The target was the translationally-controlled tumor protein homolog.

Target sequence: MIIFKDLLTGDEMFTDSSKYKVVDGCLYEVECRHISRRHGDIQLDGANPSQEEADEATDDIVESGLDLVLNQRLIETGFSKNDYKVYLKGYTKALQDKWKEMEKSESEINEAKTKLTEAVKKVLPKLSDLQFFMGESSNPDGLIALLEYRQVDEKEVPIMMFFKHGLDEEKV

Starting binder sequence: SEEIERQIEALEEEYGRDLEEAIEEYERRRARAGSRRGRRRAARELRKEAVPIYIRFKARLFEILEQ

The predicted pose of the binder on its target:
């Protein structure tokens, strides 16, 4: 099993239990599935709510959304194009500092910078169509996952995108 | 310097006001919600609003410190 963790925060962003691919060596594209579950499928020790409590519990029992978001406890946030570009300036600097701390060679760092730039060029043109997610720690300085609903063979597929060079791969 | 410190203090006060406004709007949304689902939606909206406020504050702070 491979866990893909945010290099800056350590947040678990996705695992190889999801269908994913690498685009141009710079971007992970992770296919998500929409799920909807009733908490009634979860055994609650000794719980027998009243009718009125059941009505409120029904409002909170149904949990729905993308499997990646629910399983990894990703937290949706919002960005304008300008705010995202401001974020990227700080994020790319933090990544470069992290790569140096990891003692990557100058050649490796330059390649990572080039690949990160390529990934940014892929996502910037479609920012207005993307949703934004932080990792479980809620640290806005970390990697921001990007959600796109993409048409594939006449159906809409939710694709979560991650900068490859902002993740650490942990084999367990 | 005194100038830089004054700029940082003013920025921190602005950030605090912006965040307080977002929290007050959250509290209004929460108070109007009729359900736990509605209260959770209000919290989600606060998180979405607070991140851009932080990002702009951090960017302006870096600009002051690079003077």
């Amino acid at each position: 099993m491979i866990i893909f963790k945010d290099l800056l925060t350590g947040d678990e962003m996705f695992t190889d239990s999801s269908k994913y691919k690498v685009v141009d060596g710079c971007l992970y594209e992770v296919e998500c599935r929409h799920i909807s579950r009733r908490h009634g499928d979860i055994q609650l020790d000794g719980a027998n709510p009243s009718q009125e409590e059941a009505d409120e519990a029904t409002d909170d029992i149904v949990e729905s959304g993308l499997d990646l978001v629910l399983n990894q406890r990703l937290i949706e946030t919002g960005f304008s194009k300008n705010d995202y570009k401001v974020y990227l300036k700080g994020y790319t600097k933090a990544l470069q500092d992290k790569w140096k701390e990891m003692e990557k060679s100058e050649s490796e760092i330059n390649e990572a910078k080039t690949k990160l730039t390529e990934a940014v060029k892929k996502v910037l043109p479609k920012l207005s169509d993307l949703q934004f997610f932080m990792g479980e720690s809620s640290n806005p300085d970390g990697l921001i996952a990007l959600l796109e609903y993409r048409q594939v063979d006449e159906k809409e597929v939710p694709i979560m995108m991650f900068f490859k060079h902002g993740l650490d791969e942990e084999k367990v | 310097s005194e100038e830089i410190e004054r700029q940082i203090e003013a920025l921190e006060e602005e950030y605090g006001r912006d965040l307080e406004e977002a929290i007050e709007e959250y509290e209004r949304r929460r108070a109007r919600a009729g359900s736990r689902r509605g209260r959770r939606r209000a919290a989600r909206e606060l998180r979405k609003e607070a991140v851009p406020i932080y990002i702009r504050f951090k960017a302006r702070l870096f600009e002051i410190l690079e003077q």

All structures and effects on binding described here came from computer prediction, and none was measured in a laboratory.

The first trial, Arg37Ser in the binder's second helix, ranked about level with the starting design, which remained the baseline. The arginine had rested against the target's Asp59, whereas the short serine found no lasting partner. Elsewhere, binder residues Pro52 and Arg56 settled against the target's Asp83. The long side chain at 37 appeared dispensable.

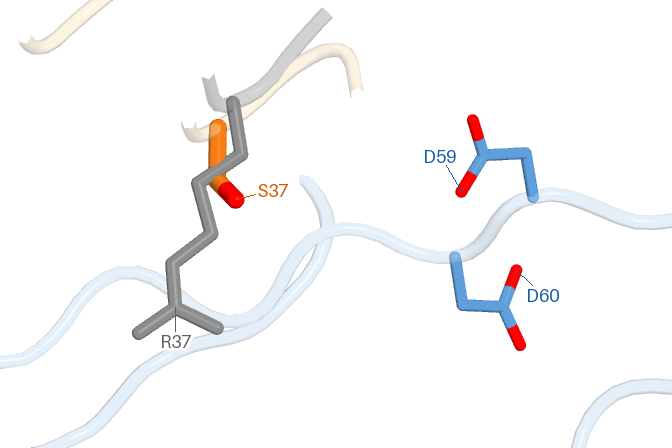
Arg37Ser near the target's Asp59 and Asp60, with the old side chain in gray, the new one in orange and target residues in blue. These views use one predicted model apiece and draw its polar contacts as dashes; the discussion ignores those that don't recur across predictions.

The second trial combined Ile55Glu and Ala59Ile, both in the same helix, and was disfavored by the calculation. Ile55 had sat against the target's hydrophobic Phe79, Val86 and Tyr87, while Ala59 only grazed Val86. The variant could not be placed reliably on the target. Burying a charge among nonpolar groups is costly, a plausible cause, although the added bulk at 59 could also have contributed.

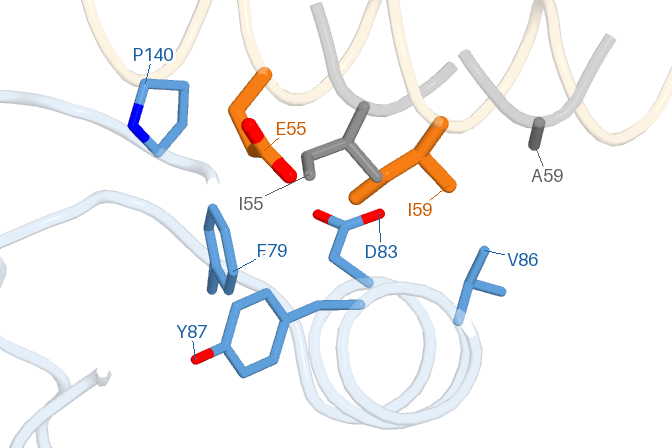
Ile55Glu and Ala59Ile with the target's Phe79, Asp83, Val86, Tyr87 and Pro140.

Lys48Tyr and Arg56Tyr together left the ranking essentially unchanged and were not kept. Lys48 had lain along the target's Glu76 and Thr77, forming a salt bridge with Glu76. Tyrosine replaced that bridge with a hydrogen bond and also reached Gly78. At 56, the salt bridge to the target's Asp83 disappeared, while binder residues Ala59 and Phe62 gained contact with the target's Val86 and Gly90, respectively. Gains and losses may have offset each other.

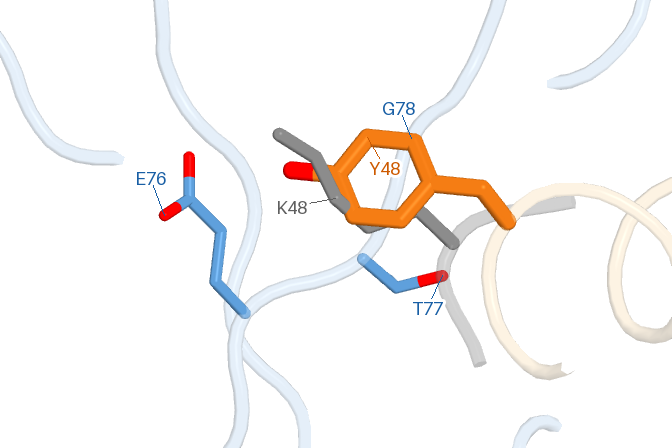
Lys48Tyr beside the target's Glu76, Thr77 and Gly78.

With Ile55Gln, the design was expected to be a weaker binder. No dependable bound arrangement emerged to replace the one in which isoleucine met the target's Phe79, Val86 and Tyr87. Glutamine is uncharged, so this suggested that even a neutral polar group suited the patch poorly, perhaps because its amide would give up water without finding good hydrogen-bonding partners.

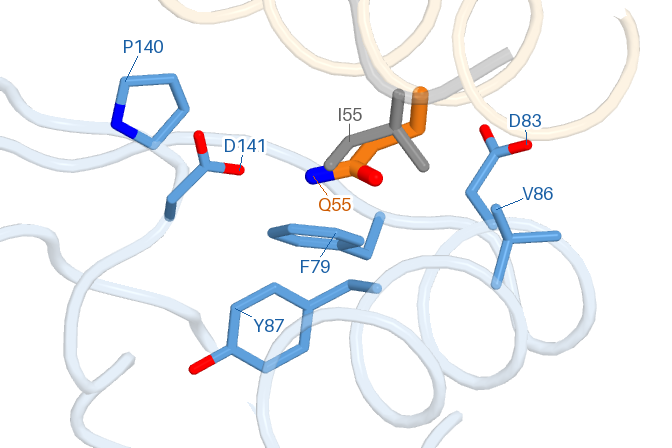
Ile55Gln with target residues including Phe79, Val86 and Tyr87.

Ile55Val ranked about the same as the baseline, and isoleucine stayed. Valine preserved the contacts with the target's Phe79, Val86 and Tyr87, and the binder's Arg37 picked up a hydrogen bond to the backbone of the target's Asp59. Branched and nonpolar like isoleucine, but a carbon smaller, valine apparently still covered the patch adequately.

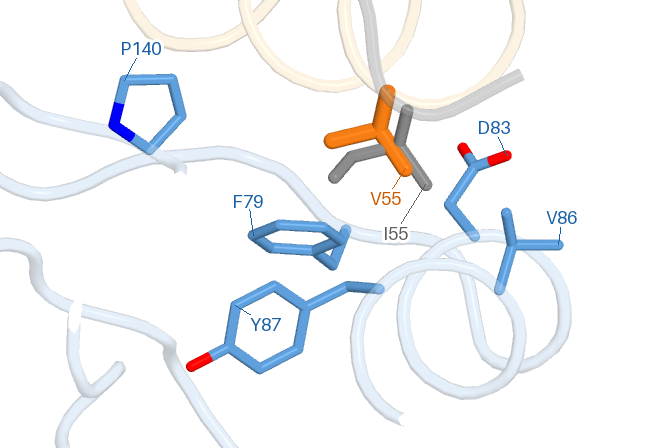
Ile55Val with target residues including Phe79, Val86 and Tyr87.

The next trial paired Lys48Leu with Tyr54Ile and ranked lower. In the baseline, Lys48 formed its salt bridge with the target's Glu76, and Tyr54, further along the helix, lay against the target's Pro140 and Asp141 and hydrogen-bonded to the latter. Neither replacement side chain could make such polar interactions, and the modelled complex became too uncertain to interpret. This trial could not separate the two effects.

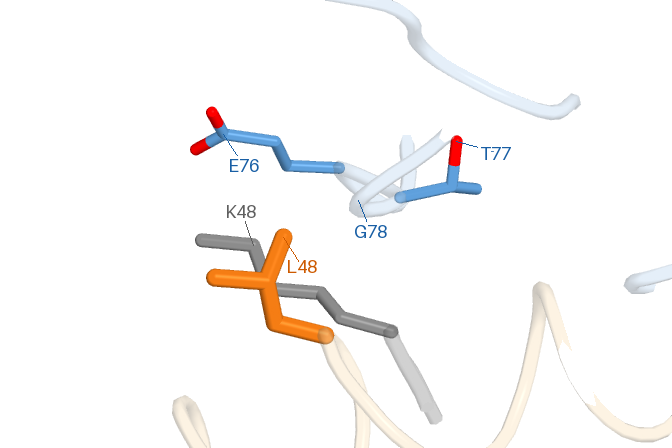
Lys48Leu beside the target's Glu76, Thr77 and Gly78.

Ser35His, in a binder loop, was neither favored nor disfavored, and was set aside. The serine had no regular partner, whereas the larger histidine reached the target's Glu56. The binder's Arg56 also drew against the target's Asp83, but its Arg47 lost touch with the target's Ile75. An added contact did not by itself improve the prediction.

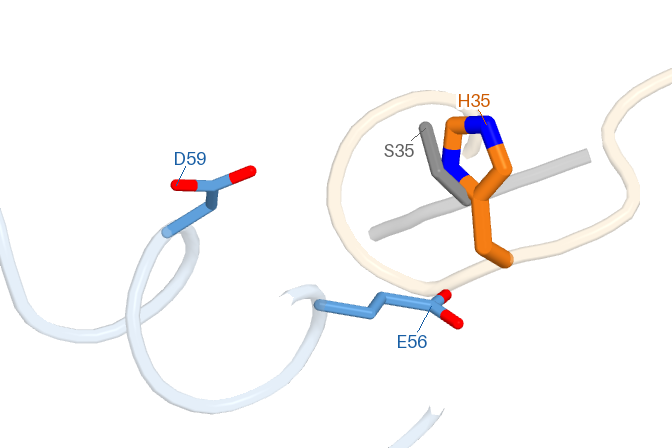
Ser35His near the target's Glu56 and Asp59.

Lys58Arg, in the second helix, made no appreciable difference to predicted binding, so lysine was retained. Lysine had both nestled against the target's Asp141 and formed a salt bridge with it; arginine kept only the bridge. Either positive side chain seemed able to serve this acidic loop residue.

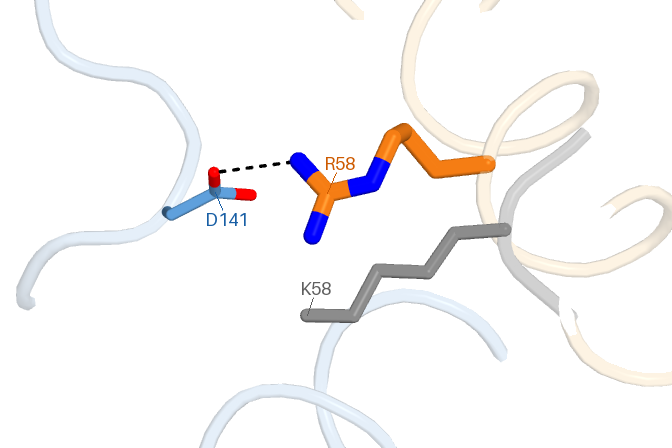
Lys58Arg beside the target's Asp141.

Val51Ala was expected to give a much stronger binder and became the new baseline. Despite its smaller size, alanine touched the same target residues as valine: Thr77, Phe79, Met134 and Pro140. The differences lay nearby. Binder residues Lys48 and Pro52 both came up against the target's Gly78, and Lys48 formed a backbone-to-backbone hydrogen bond with it, while the binder's distant Arg36 stopped leaning on the target's Asp60. Valine had probably acted as a wedge, and trimming it let the helix seat closer to the target's loop.

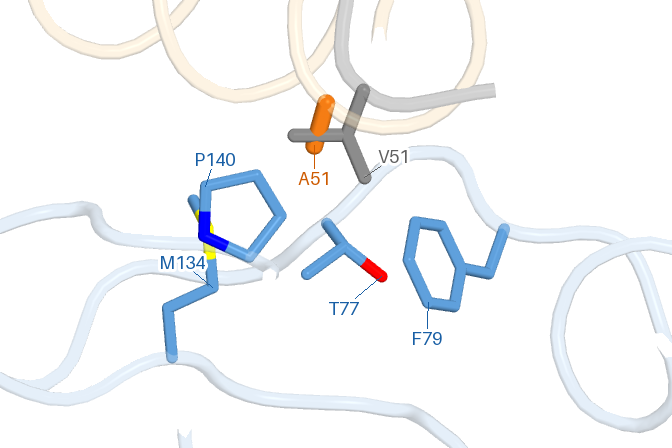
Val51Ala among the target's Thr77, Phe79, Met134 and Pro140.

Lys48Leu, now tried alone on this baseline, was heavily disfavored by the calculation. Leucine still touched the target's Glu76 and Thr77 and kept the backbone hydrogen bond to Gly78, but it lost the snug fit against Gly78 and the salt bridge to Glu76. Tyrosine had been tolerated earlier, in a paired swap, while hydrogen-bonding to Glu76. The likely requirement was therefore a side chain able to make a polar contact with that carboxylate, not necessarily a charged one.

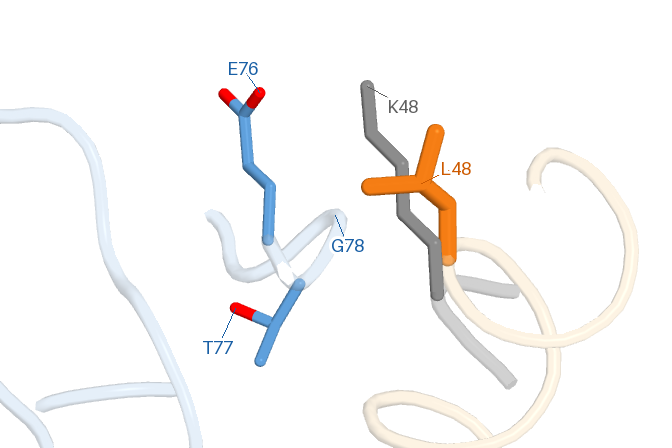
Lys48Leu beside the target's Glu76, Thr77 and Gly78.

Arg47Lys with Arg56Gln ranked higher, and both swaps joined Ala51 in the baseline. Lysine at 47 lay against the target's Ile75 and Ser138, just as arginine had. Glutamine at 56 exchanged the salt bridge with the target's Asp83 for a hydrogen bond and added contact with Val86, while the binder's Pro52 also met Asp83. A shorter, neutral side chain may have suited this border between acidic and nonpolar surface, but neither swap was tested alone, so the credit belonged to the pair.

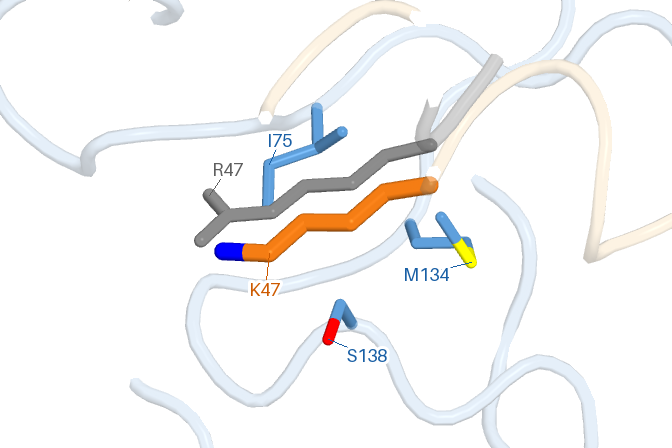
Arg47Lys near the target's Ile75, Met134 and Ser138.

Phe57His left the ranking where it was and was not adopted. Although position 57 lay in the binding helix, neither ring engaged the target consistently, which probably explained the indifference. The neighboring binder residue Lys58 fitted less closely against the target's Asp141, at no evident cost.

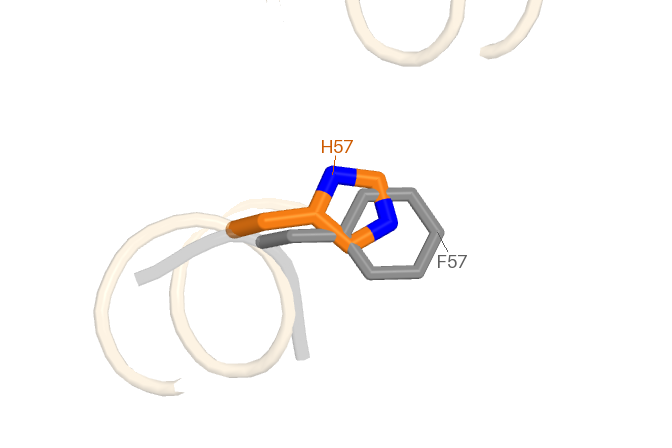
Phe57His, with no target residue close enough to be drawn.

Ala51Val, which restored the starting residue, ranked far lower. Valine again touched the target's Thr77, Phe79, Met134 and Pro140, but binder residues Lys48 and Pro52 lost their close fit against the target's Gly78, and the binder's Lys47 left the target's Ile75. This supported the wedge interpretation: the effect of a side chain's size could show up mainly in its neighbors' contacts.

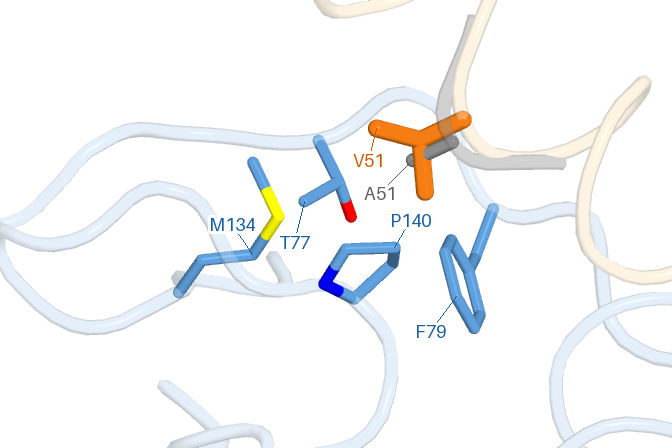
Ala51Val among the target's Thr77, Phe79, Met134 and Pro140.

For Arg36Trp, near the start of the second helix, the calculation showed no clear preference, and arginine stayed. Arg36 had made a backbone hydrogen bond with the target's Glu56; tryptophan instead leaned against the target's His39. That such different side chains fared alike suggested a permissive position.

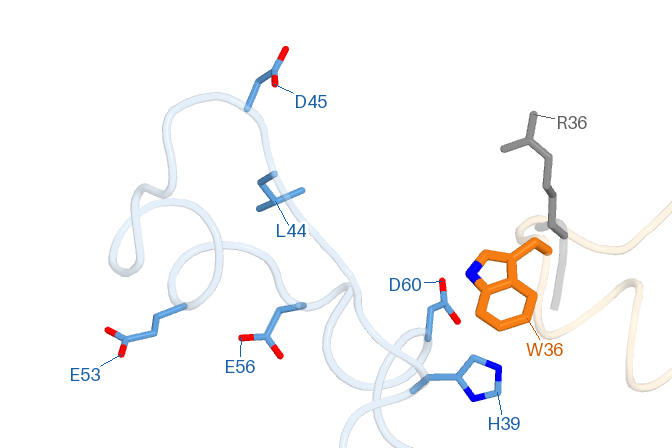
Arg36Trp with target residues including His39, Glu56 and Asp60.

Ile55Ala was expected to produce a much weaker binder. Isoleucine in this baseline contacted the target's Phe79, Val86, Tyr87 and Pro140, and with alanine the binder had no well-defined placement. Since valine had been tolerated, whereas glutamine and the variant carrying glutamate had not, the position seemed to need both nonpolar character and enough bulk. The trimming that was favored at 51 probably left a gap here, one helical turn away.

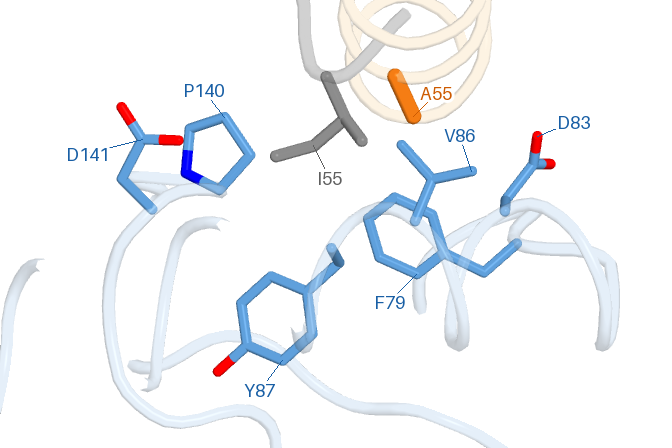
Ile55Ala with target residues including Phe79, Val86, Tyr87 and Pro140.

Arg37Ser, repeated on the current baseline, again ranked about the same and was not carried forward. Arginine now hydrogen-bonded to the target's His39 and lay against Asp60, forming a salt bridge. Serine gave these up but made hydrogen bonds with Asp60, including one involving the backbone. A salt bridge this exposed to water may have been worth little.

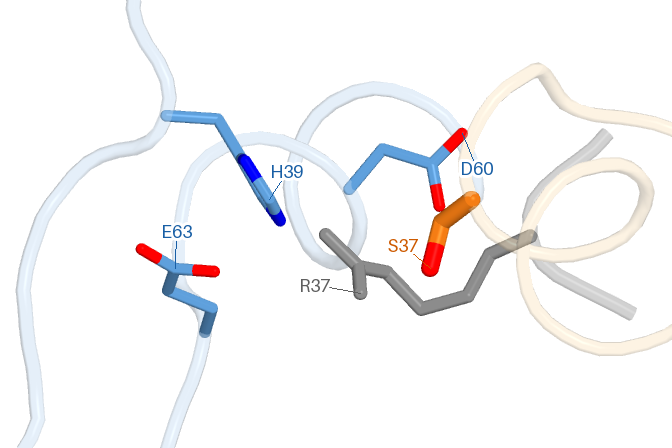
Arg37Ser near the target's His39, Asp60 and Glu63.

Lys47Leu had no clear effect on predicted binding, and lysine remained. Leucine contacted the target's Ile75 and Ser138, as lysine had. The hydrocarbon part of the side chain seemed to matter more here than the charge, in contrast to neighboring position 48, where the same swap had been strongly disfavored.

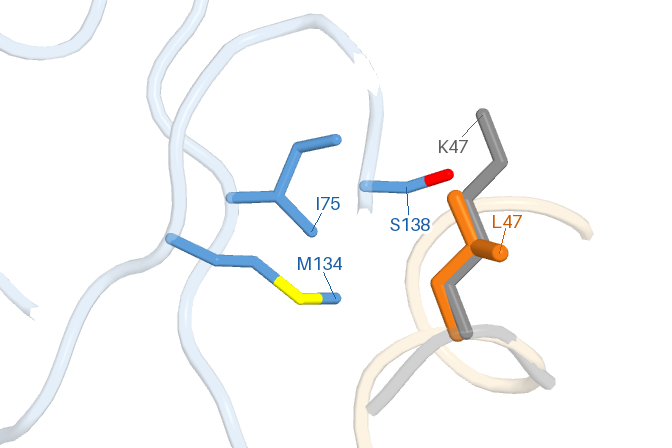
Lys47Leu near the target's Ile75, Met134 and Ser138.

The best design overall carried Arg47Lys, Val51Ala and Arg56Gln. It was expected to be a much stronger binder than the starting design, and its interface was predicted with confidence.

Final binder sequence: SEEIERQIEALEEEYGRDLEEAIEEYERRRARAGSRRGRRRAARELKKEAAPIYIQFKARLFEILEQ

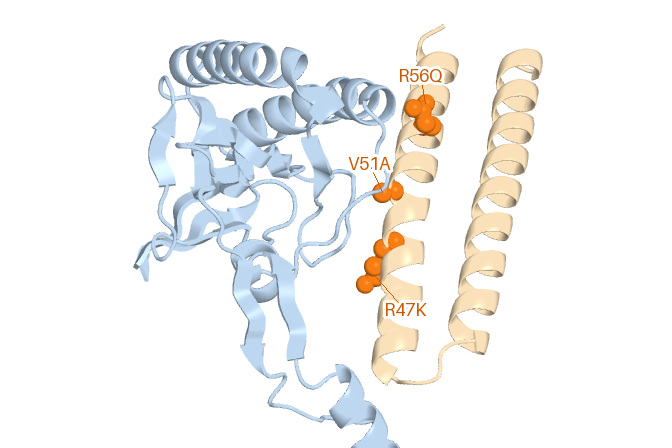
The whole final complex, with the target in pale blue, the binder in pale orange and the side chains that differ from the start as orange spheres.

For this target, the predictions favored a closely seated helix, with binder positions 48, 51 and 55 carrying the interface. Position 51 needed to be small, with alanine facing the target's Thr77, Phe79, Met134 and Pro140. Position 55 needed a branched hydrophobic side chain, isoleucine or valine, against the target's Phe79, Val86 and Tyr87. Position 48 called for a polar partner for the target's Glu76, such as lysine.

Around this core, the favored design placed Pro52 against the target's Gly78, Phe79 and Asp83, and Gln56 between the target's Asp83 and Val86. Binder residues Tyr54 and Lys58 engaged the target's Asp141, although tyrosine's own contribution was never isolated. Position 47 accepted lysine or leucine, and positions 35, 36, 37 and 57 tolerated the swaps tried. The choices to avoid, according to the calculations, were valine's extra bulk at 51, a polar or undersized residue at 55, and a purely nonpolar side chain such as leucine at 48.